Biochemist: The target is a YxiE-like universal stress protein from Ascidiacea: MKVLVAVDPSNIAEGAFDWYIKNVHQPDNEIVVCHQAEQPKLPTLGHGGAFPAEEIARIMTEHNKTLADLENQYTMKSKQAKKSKVVVETTEGKPGQAIVKLAEKSQVDLIVMGTRGQGAIRRTILGSVSDYVLHHTKIPVLICHG

The starting design is a 66-residue minibinder: MRKIKVGKYEVEGTHKDGIYSLKLFKDDELLMWYISKENPDKVNEFEEKTVNRIVGAPIVGEFEED

Here is the predicted structure of the unmutated complex.
Amino acid sequence: MKVLVAVDPSNIAEGAFDWYIKNVHQPDNEIVVCHQAEQPKLPTLGHGGAFPAEEIARIMTEHNKTLADLENQYTMKSKQAKKSKVVVETTEGKPGQAIVKLAEKSQVDLIVMGTRGQGAIRRTILGSVSDYVLHHTKIPVLICHG
Amino acid sequence: MRKIKVGKYEVEGTHKDGIYSLKLFKDDELLMWYISKENPDKVNEFEEKTVNRIVGAPIVGEFEED
């Protein structure tokens, strides 16, 4: 079985990944660990002001460092699978669209995503990314709370 | 809708308009939610391989349309 596990820097995503590995993963499963980041919000040119090149550079440096740290984290964690690939990138569109596109291109059999639980509340609260994925693919979706 | 309690666990299964949904709760906290638009055999297989092992008992009853 080929599985896409969608992650982000949050502890929720890490818990979902760990829950998938513990409870669902089989030794012959191949995993694609995926993060599709939004473009960072960049300052526009001010009214008659100078181009804020230094602030843009700082924002992009922080964005790229966040993605690199995430890629390193899941490269290490995905060693638990015999066959794995880590895809961490910035998308031009919305993250949910990019996740569905990658899942279809990779021909995965399952998409795994995390969610935040509500303690004793029985309601499930989906983020905008999870909600989009659920409504825009025929691939089964597993939503985990580690 | 199917709703079954086993100890601290509760398993909810629904089927509406071709969409199958399995929710697993522990102490009223959601642990997983499986959603599939596939035939019931794949959903039943996932339940048997994953949910039944977690709760430690077979889940009885089939999905019924709402």

Where do they meet?

Structural biologist: The binder's fourth strand pairs with target V141 to H145, while its helix lies against target W19 and N23. Every structure and binding outcome here is computed, not measured.

Biochemist: Does F25M+I35S in the binder improve binding?

Structural biologist: No, it is predicted to bind worse. Position 25, in strand three, loses target R122. S35 keeps the backbone bond to target V141, but binder K37 loses its hydrogen bonds. Either swap could be responsible, and we keep the starting design.

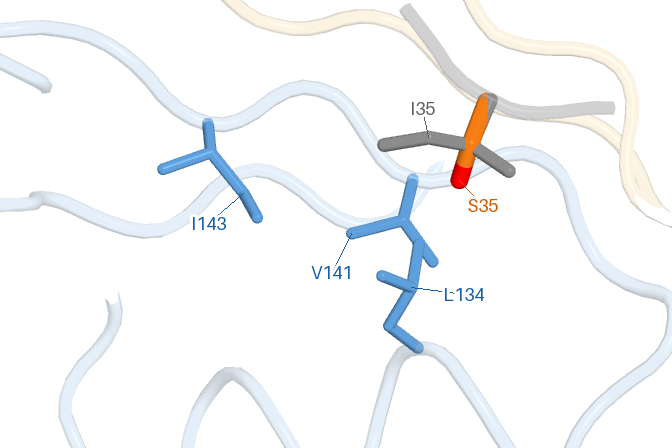
I35S near target L134, V141 and I143, with the old side chain gray, the new orange and target residues blue. Here and below, any dashes link polar atoms that lie close in one sampled model; some don't hold up in repeat predictions, and the text doesn't count them.

Biochemist: Is G13K+S36A likely to gain or lose affinity?

Structural biologist: Likely to gain, and it becomes the current lead. Position 13, in strand two, has no lasting target contact either way. A36 meets target P140 as serine did, and binder K37 adds a bond to target H135's backbone. Alanine may suit the nonpolar proline, but neither swap is isolated.

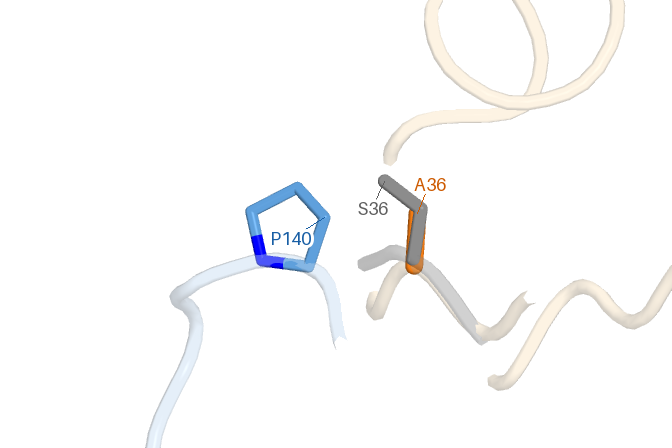
S36A beside target P140.

Biochemist: Your verdict on Y34N: tighter, looser or the same?

Structural biologist: Much looser, by prediction. Y34, on the pairing strand, covers target L110, P140 and L142, which asparagine only grazes. A small polar group probably leaves that hydrophobic patch poorly covered, despite new contacts elsewhere.

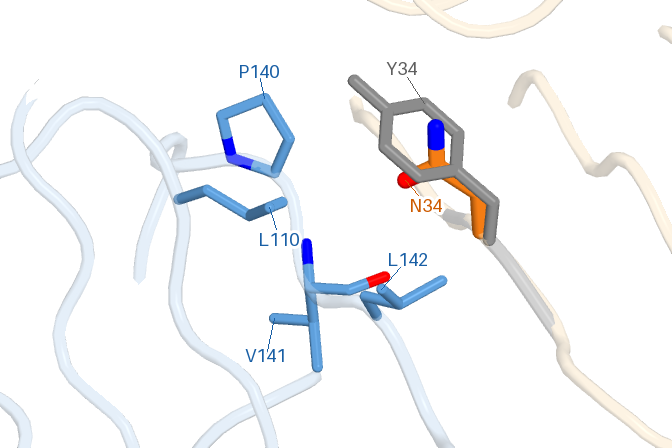
Y34N with target L110, P140, V141 and L142.

Biochemist: What is expected of L31H+K37N against the current lead?

Structural biologist: Heavily impaired binding. On the pairing strand, H31 keeps the backbone bond to target H145, while N37 holds target L134 and T137 but loses H135. Binder I35 also leaves target L134, and binder D28 loses a salt bridge to target R122. The swaps' shares are unresolved.

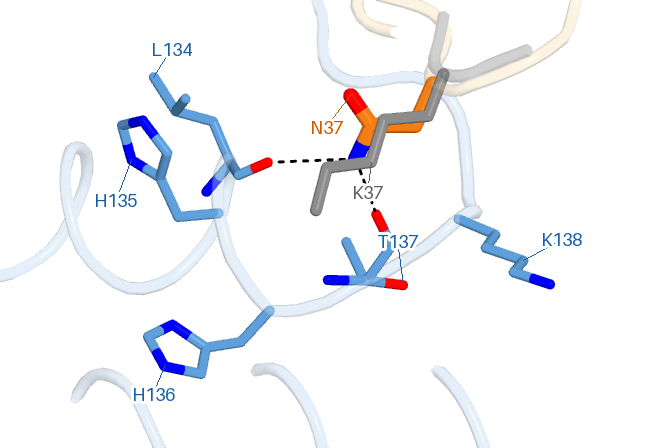
K37N beside target L134 through K138.

Biochemist: Does L30M+E38V bind better?

Structural biologist: No, the prediction is far worse. Methionine, on the pairing strand, touches target T124 as leucine did. Valine, in the following loop, gives up a salt bridge to target K138. That loss is visible, but need not explain so large a drop.

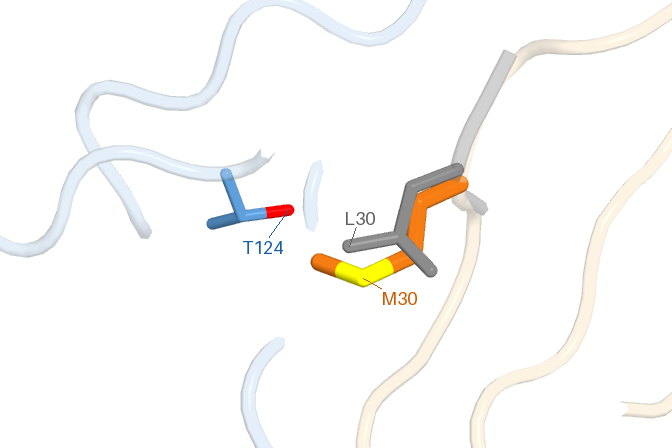
L30M beside target T124.

Biochemist: Would D41E gain or lose affinity?

Structural biologist: Likely neither. This helix position keeps its charge, and neither side chain steadily contacts the target. The current lead stands.

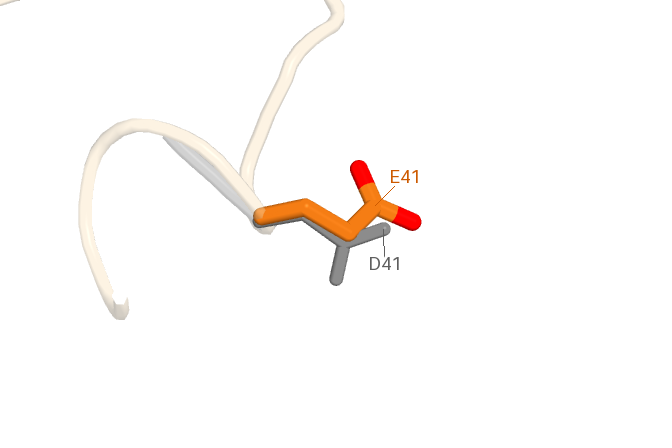
D41E, with no target residue close enough to draw.

Biochemist: Tighter, looser or the same with K3Y+I54E?

Structural biologist: Much looser in the model. Y3 removes a positive loop charge near target R122, which seems harmless. In the helix, I54 rests against target W19 and N23, whereas glutamate merely brushes N23. I suspect the charge replacing hydrophobic contact, though the swaps come together.

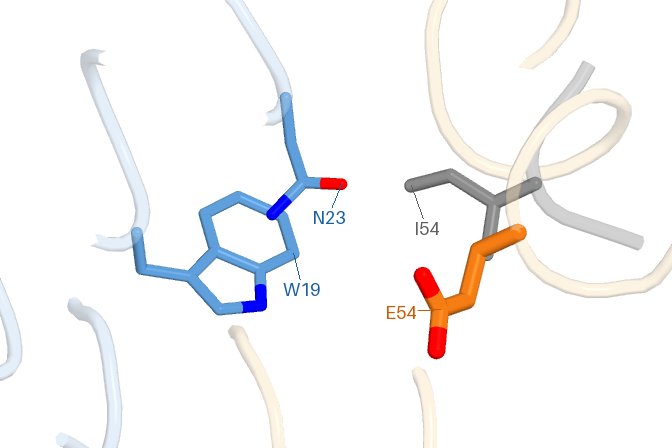
I54E near target W19 and N23.

Biochemist: How should L31F compare with the current lead?

Structural biologist: Binding is likely impaired. Phenylalanine keeps the backbone bond to target H145 and adds contact with target W19, so the contacts don't explain the decline.

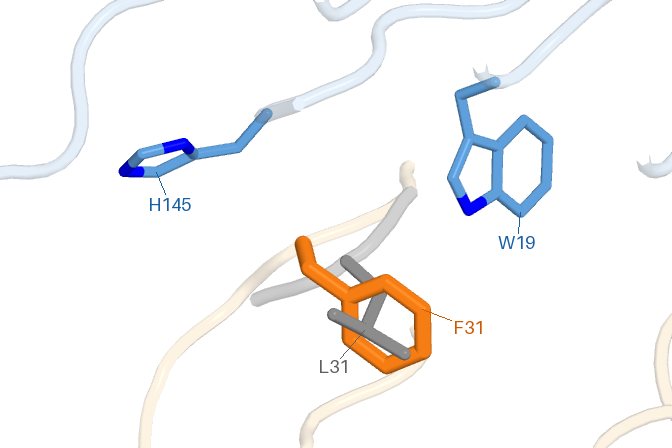
L31F with target W19 and H145.

Biochemist: Does Y34I improve binding?

Structural biologist: No, computed binding falls, though less than with asparagine. Isoleucine only skims target L110, V141 and L142 and loses P140, which binder K42 now touches. Hydrophobicity alone seems insufficient without the reach of tyrosine's ring.

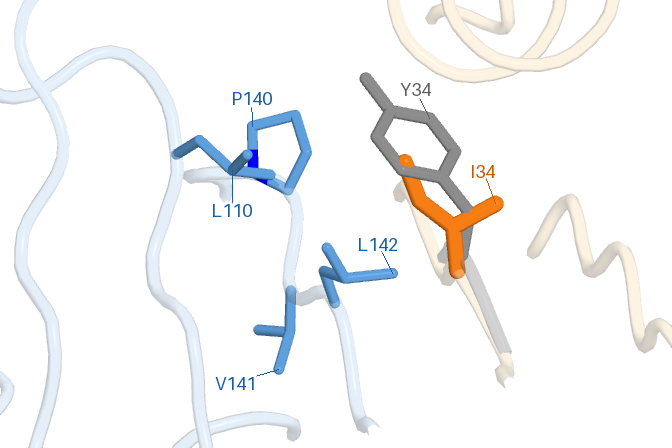
Y34I with target L110, P140, V141 and L142.

Biochemist: Would you expect W33T to gain or lose affinity?

Structural biologist: A gain is predicted, making this the current lead. Tryptophan, midway along the pairing strand, lies against target T124, L126 and I143. Threonine keeps the T124 contact and the backbone bond to I143, and adds hydrogen bonds to target T124 and H145. Those polar partners plausibly favor a hydroxyl over bulk, and threonine suits strands well.

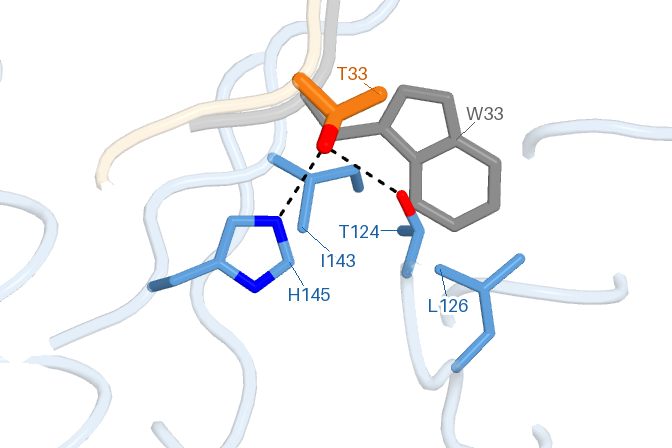
W33T among target T124, L126, I143 and H145.

Biochemist: Your verdict on L30M+R53L?

Structural biologist: About the same, as modelled, so neither is kept. M30 extends leucine's contact with target H145 to R122 and R123, while L53, in the helix, loses the bond to target N23's backbone. The effects may cancel, or both may be small.

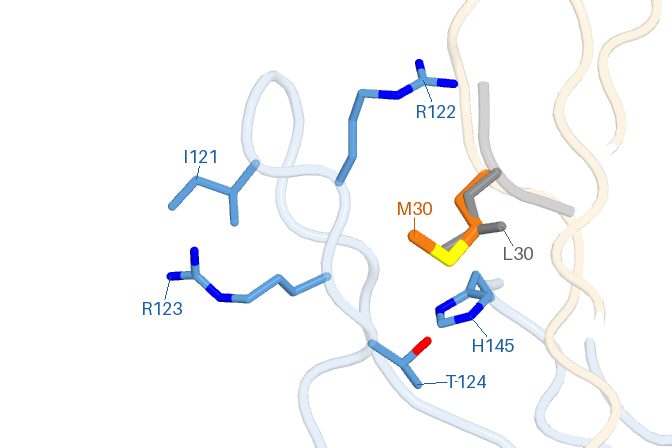
L30M near target I121 through T124 and H145.

Biochemist: What is the expected outcome of D28E?

Structural biologist: Comparable to the current lead. This loop aspartate only grazes target G119, A120 and R122, and glutamate just R122. Binder K37's bond to target L134 disappears, apparently at little cost.

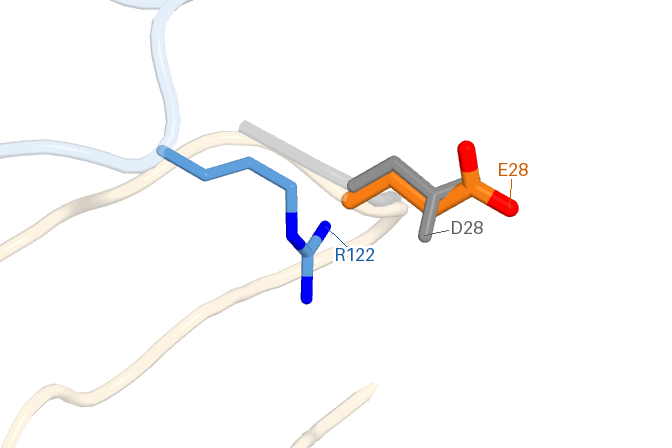
D28E near target R122.

Biochemist: Does K3S+E10A help binding?

Structural biologist: No, predicted binding stays about the same. S3 removes a like charge near target R122, while A10, in strand two, removes a salt bridge to it. Losing a repulsion and an attraction together may balance out.

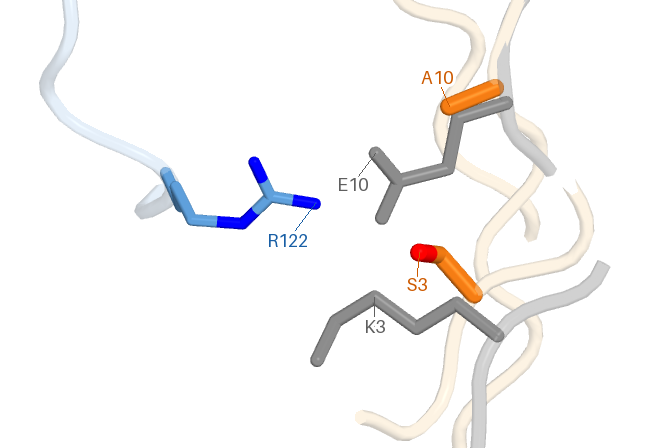
K3S+E10A near target R122.

Biochemist: Is L30T likely to gain or lose affinity?

Structural biologist: Neither; affinity probably holds. Threonine meets target H145 as leucine does, suggesting that contact needs no large hydrophobic group. We keep leucine.

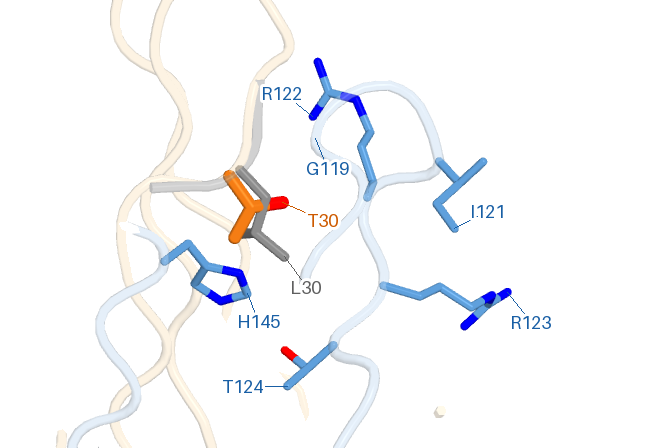
L30T with target G119, I121 through T124 and H145.

Biochemist: Tighter, looser or the same for L30T+E38N?

Structural biologist: The same, by prediction. T30 again touches target H145, and N38 loses the salt bridge to target K138. Since L30T alone is neutral, that bridge looks dispensable here. The earlier L30M+E38V drop may therefore reflect valine itself or the W33 background.

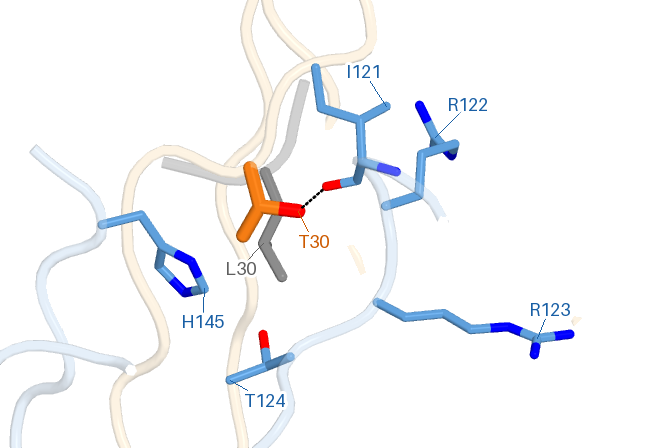
L30T near target I121 through T124 and H145.

Biochemist: How should Y34W+I35V fare against the current lead?

Structural biologist: Binding is likely far weaker. W34 still covers target L110, P140 and L142, and V35 keeps target L134 and V141. Yet binder T33 loses its bond to target T124, and binder E10 its bridge to target R122. The altered shapes may shift the strand, but neither swap can be singled out.

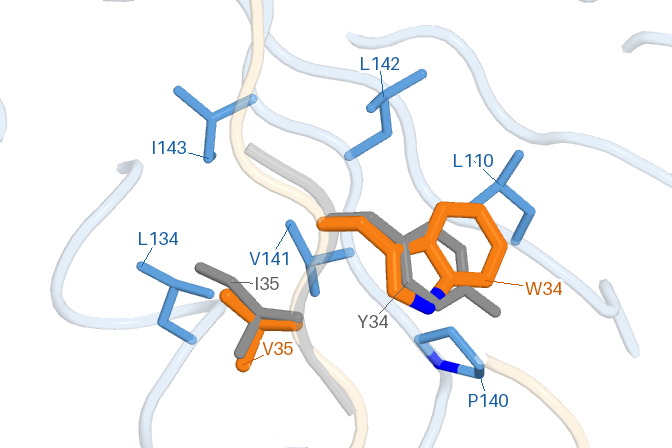
Y34W+I35V with target L110, L134 and P140 through I143.

Biochemist: Which design is best overall?

Structural biologist: The one carrying G13K+S36A+W33T, predicted to bind better than the start, with a confidently modelled interface: MRKIKVGKYEVEKTHKDGIYSLKLFKDDELLMTYIAKENPDKVNEFEEKTVNRIVGAPIVGEFEED

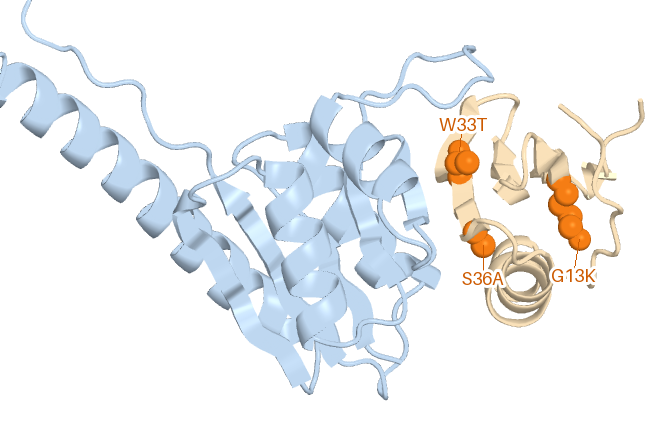
The final complex, with the target pale blue, the binder pale orange and changed side chains as orange spheres.

Biochemist: So what does this target want?

Structural biologist: The predictions favor a strand whose positions 31, 33 and 35 make backbone bonds to target H145, I143 and V141. They prefer a small hydroxyl side chain at 33 for target T124 and H145, tyrosine at 34 over target L110, P140 and L142, and leucine over phenylalanine at 31. Binder M32 adds hydrophobic contact with target W19 and L142.

With less certainty, since these swaps come in pairs, they favor isoleucine at 35 against target L134, alanine at 36 against target P140, lysine at 37 for the target backbone around H135, and a hydrophobic residue at 54 near target N23. Positions 28, 30 and 41 tolerate some change. The predictions argue against shrinking Y34, probably against a charge at 54, and against assuming that more bulk or an extra contact means tighter binding.